Q: What is the target, and which surface does the binder use? The two starting chains are these.
Target sequence: MSKMAFEVDSKKASDIDEIRIKNGSIGATLNILTGMQGEYFLHYCPSLEISGYGKTEDEALELLRNELEVFCEDLFEMNQKEREHYLISLGFKKQKFHNKNFSKAYVDENGRLRDFDEGTVKRELLETA
Starting binder sequence: NKLSKQIKKVLEILKKSNEETDWKLKQVKIFVKGDDDDDDWYSFDMKPVKKLIEDYIEKLKKK

In silico complex, binder last:
């Protein structure tokens, strides 16, 4: 499995979390809840039930990123039926829409976000959580 | 109540938080290249969760 590209966008919360599996690649856009619980920072992804905790915001974010990597690795170890069952059990719905023009707008094979609405979406982290 | 377990977990997180915590919703994008030939797309409707979080955050800021 290639190294996972990972980016946080503070400008917009989305109404939908998406997971797309196409041509041997996984792309996802996910909402996260960021804040503090006790002395620890928390990043929580509600749709996947995945979290990262740490004494700093960056440590917590790195743990979340690691858990997302594990999630992707687990998906790649599943066959198509297993992945479908698992994602549906979390509350995802399989889309009937087959977009053969699937946007390459998320992240390219070199880990760079391409065709993103903001134009500059590299590794910039939020200043406050 | 028929809320998803994710919504229930979000409520638990918010209720256990410090009152001074400034919760925010952010977006994460990921991409990883693998070996599969599948072509599937899944979505999760976040509107109910997003609304719940935003309402709770607004209440905390009024304090």
């Amino acid at each position: 499995m290639s190294k996972m590209a990972f980016e946080v966008d503070s400008k917009k919360a989305s109404d939908i979390d998406e997971i797309r599996i196409k041509n041997g690649s996984i792309g996802a856009t996910l909402n996260i809840l960021t804040g503090m619980q006790g002395e620890y920072f928390l990043h929580y992804c509600p749709s996947l039930e995945i979290s990262g905790y740490g004494k700093t915001e960056d440590e917590a974010l790195e743990l979340l990123r690691n858990e997302l990597e594990v999630f992707c690795e687990d998906l790649f170890e599943m066959n198509q039926k297993e992945r479908e069952h698992y994602l549906i059990s979390l509350g995802f719905k399989k889309q009937k829409f087959h977009n053969k023009n699937f946007s390459k707008a998320y992240v390219d094979e070199n880990g760079r976000l391409r065709d993103f609405d903001e134009g500059t979406v590299k590794r910039e982290l939020l200043e406050t959580a | 109540n028929k809320l998803s377990k994710q919504i229930k977990k979000v409520l638990e997180i918010l209720k256990k938080s410090n009152e001074e915590t400034d919760w925010k919703l952010k977006q994460v994008k990921i991409f990883v290249k693998g070996d599969d030939d599948d072509d599937d797309w899944y979505s999760f409707d976040m509107k109910p969760v997003k609304k719940l979080i935003e309402d709770y955050i607004e209440k905390l800021k009024k304090k």

A: The target is a HicB-like antitoxin from Flavobacteriaceae; in bacteria, HicB proteins typically neutralize a toxin partner, HicA. The binder is a 63-residue minibinder with two helices and two strands. Its first strand, roughly residues 24 to 33, pairs backbone to backbone with the target's 26–34 and 5–9 stretches. Its second, around 40 to 44, pairs with the target's 17–21 stretch and with K93 and Q95. Helix 1 lies near the target's Y44, P46, E49 and L90, and helix 2 near D15 and P46. Structures and effects on binding alike are a prediction model's reasonable guesses; nothing here is measured.

Q: The first candidate is K to D at position 33, at the end of strand 1. Should it be considered a downgrade from the parent, here the starting design?

A: No, it is predicted to be essentially a lateral move, so the parent stays. K33 offers a backbone H-bond to the target's S2. D33 loses that and only grazes S2, G24 and S25. The side chain's charge flips, yet little changes, perhaps because K33's side chain has no strong partner to lose.

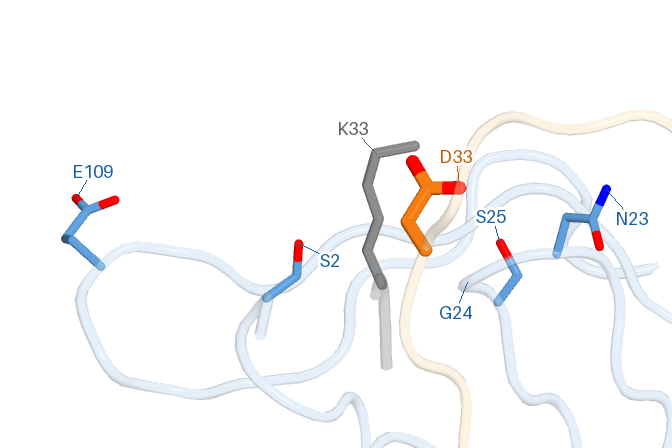
K33D close-up, with the old side chain gray, the new one orange and target residues S2, G24 and S25 among those in blue. These views use one predicted model apiece and draw its polar contacts as dashes; some don't hold up in repeat predictions, and the text doesn't count them.

Q: Next, two swaps together: K to P at position 26, mid-strand 1, and K to R at position 47, in helix 2. Do they improve complementarity with the target?

A: No, predicted binding is about unchanged, and the parent stays. K26 touches the target's V8, I32 and T34 and forms a salt bridge with E57. P26 keeps the backbone pairing with I32 and the contact with T34, but cannot replace the charge pair. R47 still rests against D15 without the backbone H-bond K47 has there. As the swaps came together, their separate effects are unknown.

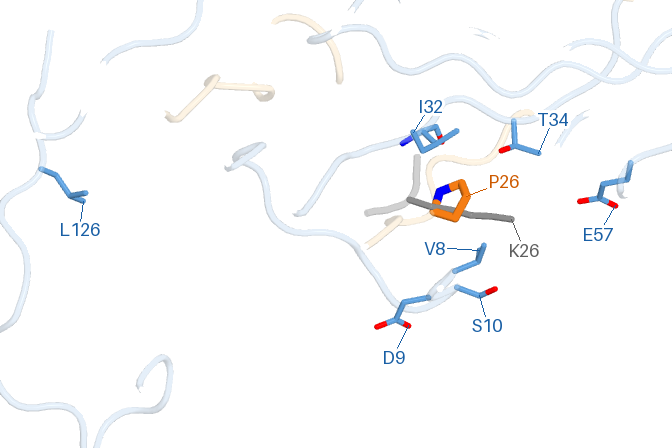
K26P close-up, with target residues V8, I32, T34 and E57 among those drawn.

Q: Now D to K at position 22, in the loop before strand 1, with K to T at position 29, within it. Is this candidate an improvement or a regression?

A: Neither; it is predicted to perform on par, and the parent is kept. Position 22 sits at the fringe, just reaching the target's T34 before the swap and T34 and G35 after. K29 lies along T29 and F116. The shorter T29 of the binder gives up both contacts but keeps the backbone pairing with the target's E7, which may be why the pair costs little.

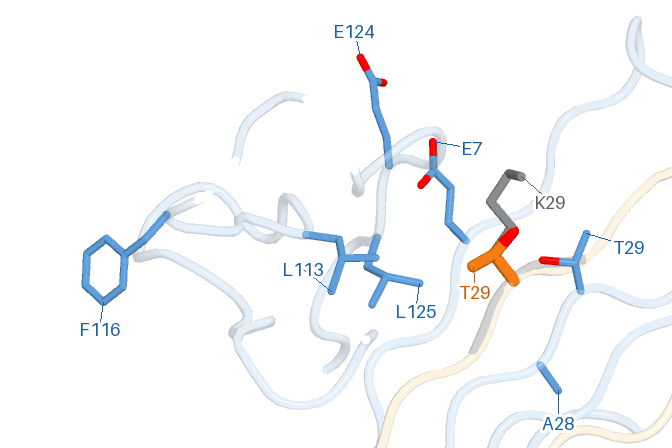
K29T close-up, with target residues E7, T29 and F116 among those drawn.

Q: G to L at position 34, in the loop just after strand 1. Will it let the binder engage the target more strongly?

A: No, less strongly, by prediction, so the parent stays. G34 makes only a backbone pairing with the target's G24. L34 keeps it and adds contacts with G24, S25, I26 and F76. On paper that is a gain, so the contacts don't explain the loss.

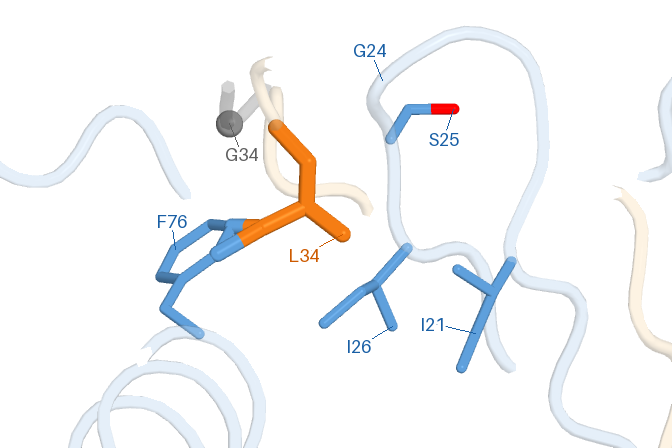
G34L close-up, with target residues G24, S25, I26 and F76 among those drawn.

Q: F to E at position 31, on strand 1. Should it be considered a downgrade?

A: No, a lateral move, according to the prediction; the parent is unchanged. F31 rests against the target's S25 and V107. E31 loses both contacts but keeps the backbone pairing with A5. Elsewhere, the binder's D36 loses its links to G24 and R83. That the result still holds level suggests the aromatic ring contributes little here.

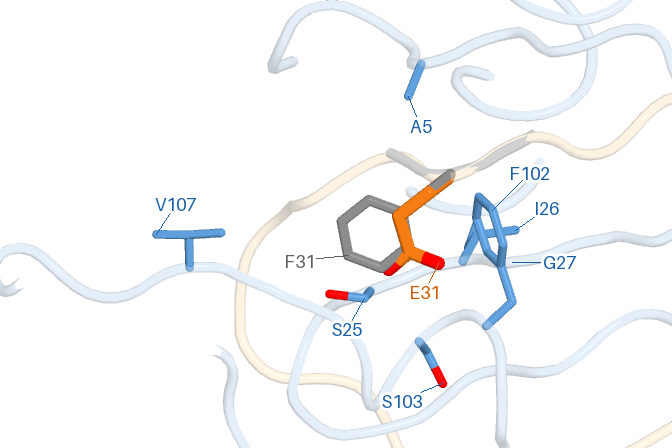
F31E close-up, with target residues A5, S25 and V107 among those drawn.

Q: Q to G at position 27, also on strand 1. Does it improve complementarity?

A: No, predicted binding is about the same, and the parent stays. Q27 touches the target's T29 and pairs through its backbone with D9. G27 has no side chain to reach T29, but the pairing survives. The backbone link probably matters more here than the side chain.

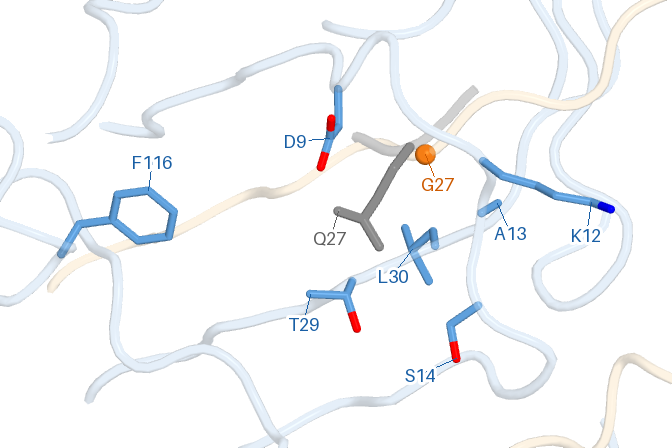
Q27G close-up, with target residues D9 and T29 among those drawn.

Q: Q to K at position 6, in helix 1. Is it an improvement or a regression?

A: An improvement, by prediction, and K6 is carried forward into a new parent. Q6 forms H-bonds to the target's E49 and to the backbone of L90. K6 keeps the L90 link, adds one to the backbone of S47, and forms a salt bridge with E49. A positive side chain facing a negative one is the likely reason.

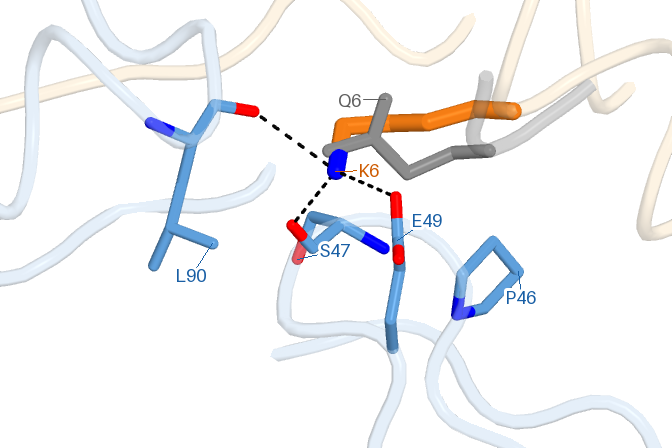
Q6K close-up, with target residues P46, S47, E49 and L90.

Q: Two swaps on that parent: I to P at position 30, on strand 1, and Y to A at position 42, on strand 2. Will they let the binder engage the target more strongly?

A: No, less strongly, the prediction says; the parent stays. P30 keeps I30's contacts with the target's M4, F6 and A28 and its pairing with A28. Y42 covers E84, L87, F92 and K94, whereas A42 reaches only F92. The lost tyrosine surface is the more visible change, but the pair cannot be separated.

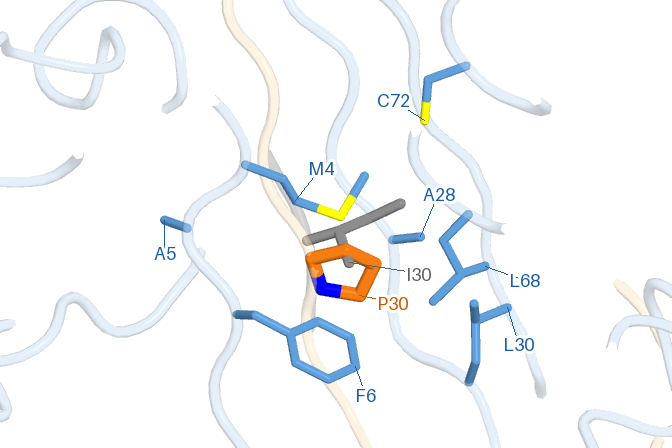
I30P close-up, with target residues M4, F6, A28 and L30 among those drawn.

Q: I to M at position 13, in helix 1, plus V to H at position 32, near the end of strand 1. Is this a downgrade?

A: Yes, a predicted downgrade, so the parent is kept. M13 holds I13's contacts with the target's L42 and Y44. V32 sits among M1, M4, C72 and F76, largely greasy company. H32 loses M1, touches K3 and gains an H-bond to E73. A polar ring may suit that pocket poorly, though the double swap leaves this unproven.

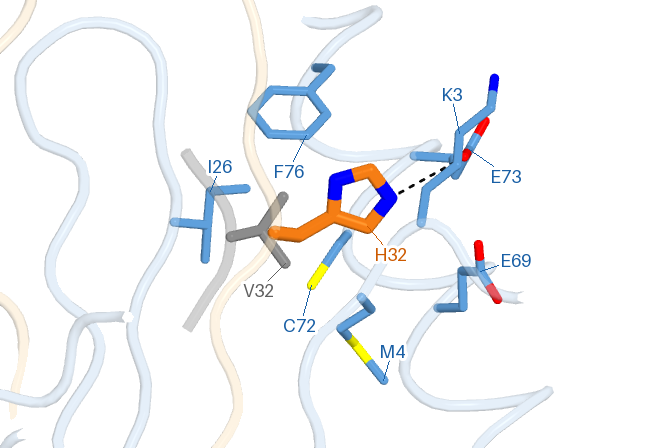
V32H close-up, with target residues M4, C72, E73 and F76 among those drawn.

Q: K to N at position 2 and V to A at position 10, both in helix 1. Do they improve complementarity?

A: No, predicted binding worsens, and the parent stays. K2 lies against the target's S89 and G91; N2 shifts to L90 and G91 and gains an H-bond to the backbone of S89. V10 rests on P46, while the smaller A10 has no steady contact. That lost greasy contact may be the cause, but neither swap was tried alone.

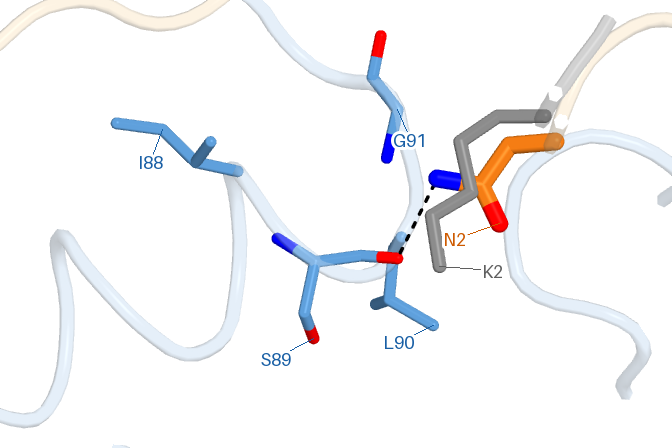
K2N close-up, with target residues I88, S89, L90 and G91.

Q: L to P at position 25 and K to R at position 33, at opposite ends of strand 1. Improvement or regression?

A: A regression, as predicted; the parent stays. L25 presses on the target's L33, and P25 merely skims S10, I32 and L33. R33 loses the backbone H-bond to S2 and makes only light contacts. Losing L25's greasy contact may matter, but the two swaps are not isolated.

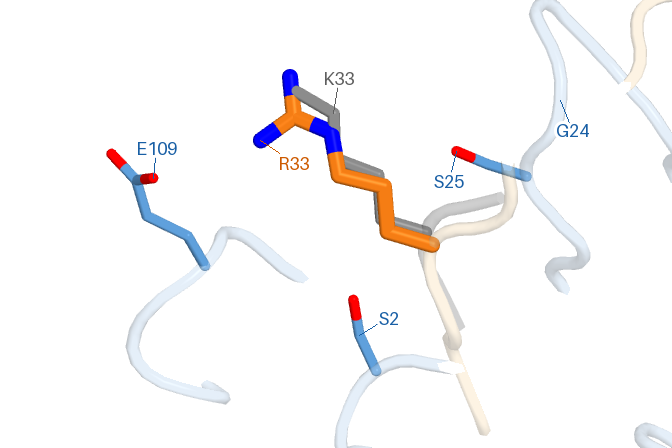
K33R close-up, with target residues S2, G24, S25 and E109.

Q: K to Y at position 26, on strand 1, with F to E at position 44, on strand 2. Will the binder engage the target more strongly?

A: Yes, more strongly, by prediction, and both swaps join the parent. K26 touches the target's V8 and T34 and has a salt bridge with E57. Y26 gives up that charge pair, but touches V8, I32, T34 and H43 and adds an H-bond to H43. E44 keeps F44's contacts with S47, G91 and F92. The broader tyrosine contact is a plausible reason, but the credit belongs to the pair.

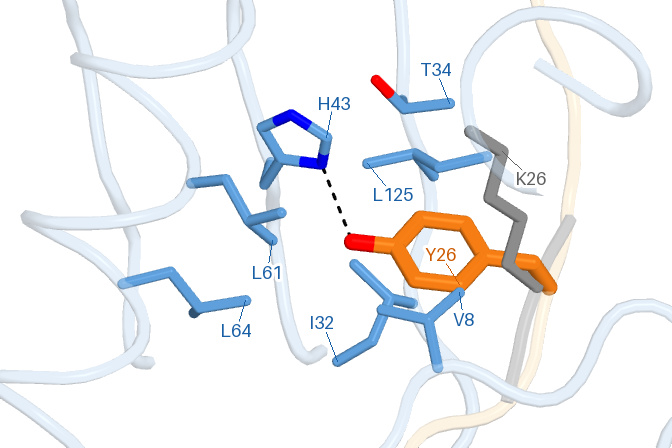
K26Y close-up, with target residues V8, I32, T34 and H43 among those drawn.

Q: Y to W at position 42, on strand 2, this time without another swap. Is it a downgrade from the new parent?

A: Yes, a predicted downgrade, and Y42 stays. Y42 pairs with the target's I19 and covers E84, L87, F92 and K94. In the candidate's model, W42 loses all of these and sits by K22 and F102 instead. The larger side chain may not fit the original place.

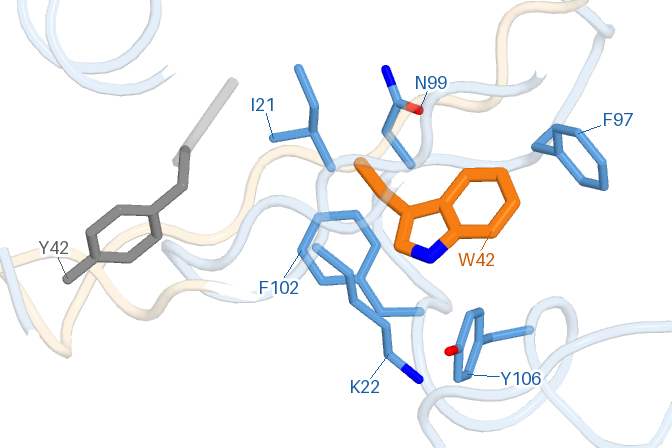
Y42W close-up, the old binder laid onto the new pose, with target residues K22 and F102 among those drawn.

Q: S to G at position 17, in the loop after helix 1. Does it improve complementarity?

A: Yes, binding is predicted to improve, and G17 is carried forward. S17 only brushes the target's M36; G17 brushes M36 and Q37. Farther off, the binder's K29 and F31 now reach L113. These small changes hardly explain the gain.

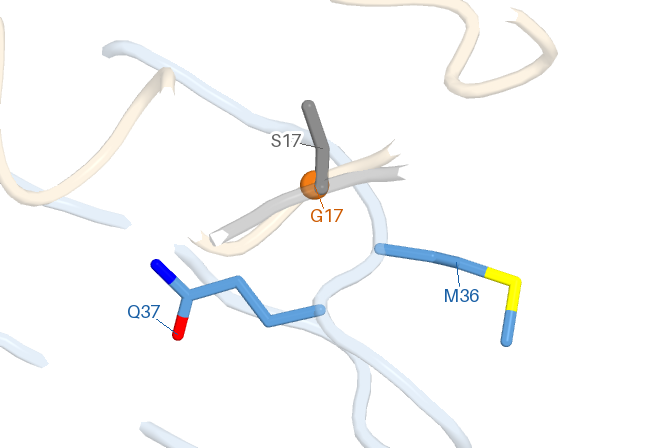
S17G close-up, with target residues M36 and Q37.

Q: D to N at position 38, in the loop before strand 2. Improvement or regression?

A: Neither; it is predicted to be on par, and the parent stays. D38 touches the target's Q80 and forms a salt bridge with R83. N38 keeps Q80 but, being neutral, loses the charge pair. The binder's D36 also pairs with R83, which may cushion the loss.

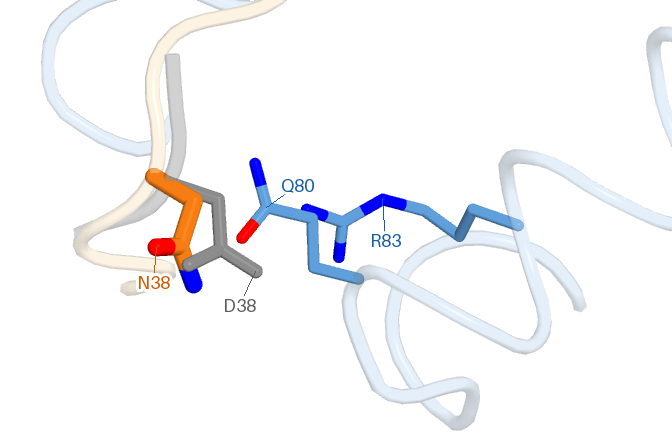
D38N close-up, with target residues Q80 and R83.

Q: V to P at position 32, on strand 1. Will it strengthen the binder's hold on the target?

A: No, the predicted hold is weaker, and V32 stays. V32 touches the target's M1, M4, C72 and F76 and pairs with I26. P32 loses all of that and meets S25 and G27 instead, while K6 loses its links to P46, S47 and E49. Proline generally disrupts strand pairing, a likely reason.

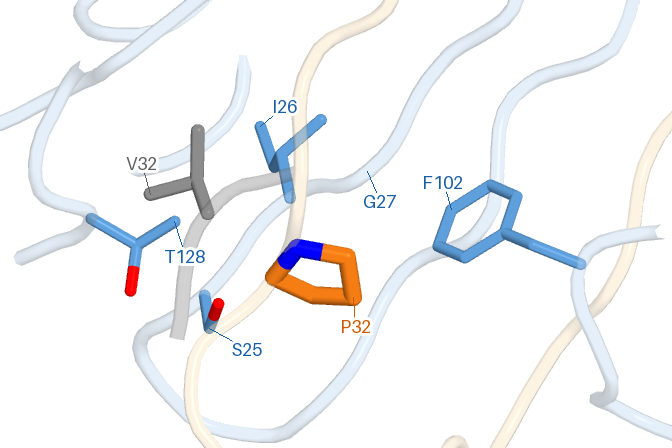
V32P close-up, the old binder laid onto the new pose, with target residues S25, I26 and G27 among those drawn.

Q: Y to W at position 42 again, now on the parent with G17. Is it a downgrade?

A: Yes, a large one by prediction, and the parent stands. This time W42 keeps the pairing with the target's I19 and the contacts with E84, L87, F92 and K94, adding I88 and K93. Yet K6 loses its salt bridge with E49. The local contacts don't account for so large a drop.

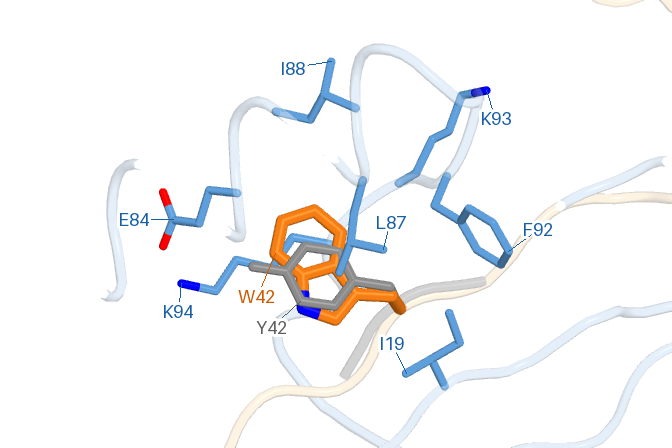
Y42W close-up, with target residues I19, E84, L87, F92 and K94 among those drawn.

Q: Which design ends up best?

A: The parent carrying K6, Y26, E44 and G17. It is predicted to be far better than the start, with a confidently modelled interface.
Final binder sequence: NKLSKKIKKVLEILKKGNEETDWKLYQVKIFVKGDDDDDDWYSEDMKPVKKLIEDYIEKLKKK

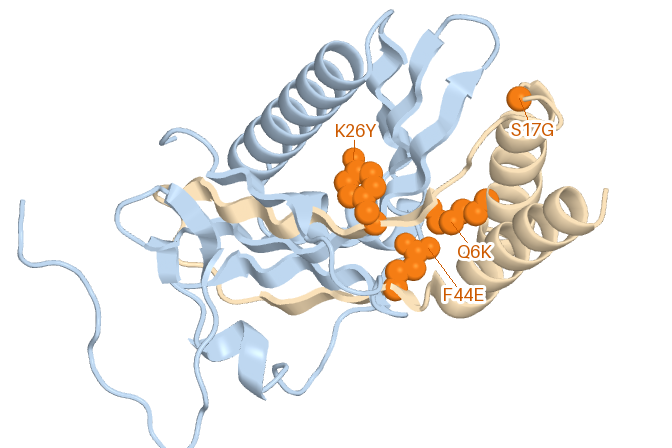
The whole final complex, target pale blue and binder pale orange, with the side chains that differ from the start as orange spheres.

Q: So what does this target want from a binder?

A: The predictions favor a strand-led interface with well-chosen side chains around it. In helix 1, they favor a lysine at position 6, facing the target's E49. On strand 1, they favor valine at 32, among M1, M4, C72 and F76: proline alone does worse there, as does histidine paired with another swap. On strand 2, they favor tyrosine at 42, against E84, L87, F92 and K94; tryptophan loses twice, and alanine loses in a pair.

Some preferences are less certain. Tyrosine at 26, near V8 and H43, and glutamate at 44 are favored only as a pair. Greasy side chains at 10 and 25, facing P46 and L33, look worth keeping, but were tested only alongside other swaps. Glycine is favored at 17 and 34, for reasons the contacts leave open.

Positions 27, 31 and 38 tolerate the single swaps tried, as does 33 with aspartate, so they are freer ground. The main thing to avoid is proline at 32. At 25 and 30 it appears only in losing pairs, though at 26 it came through a double swap on par. Extra contacts are no guarantee either: leucine at 34 and tryptophan at 42 both gain some and are still predicted to bind less well.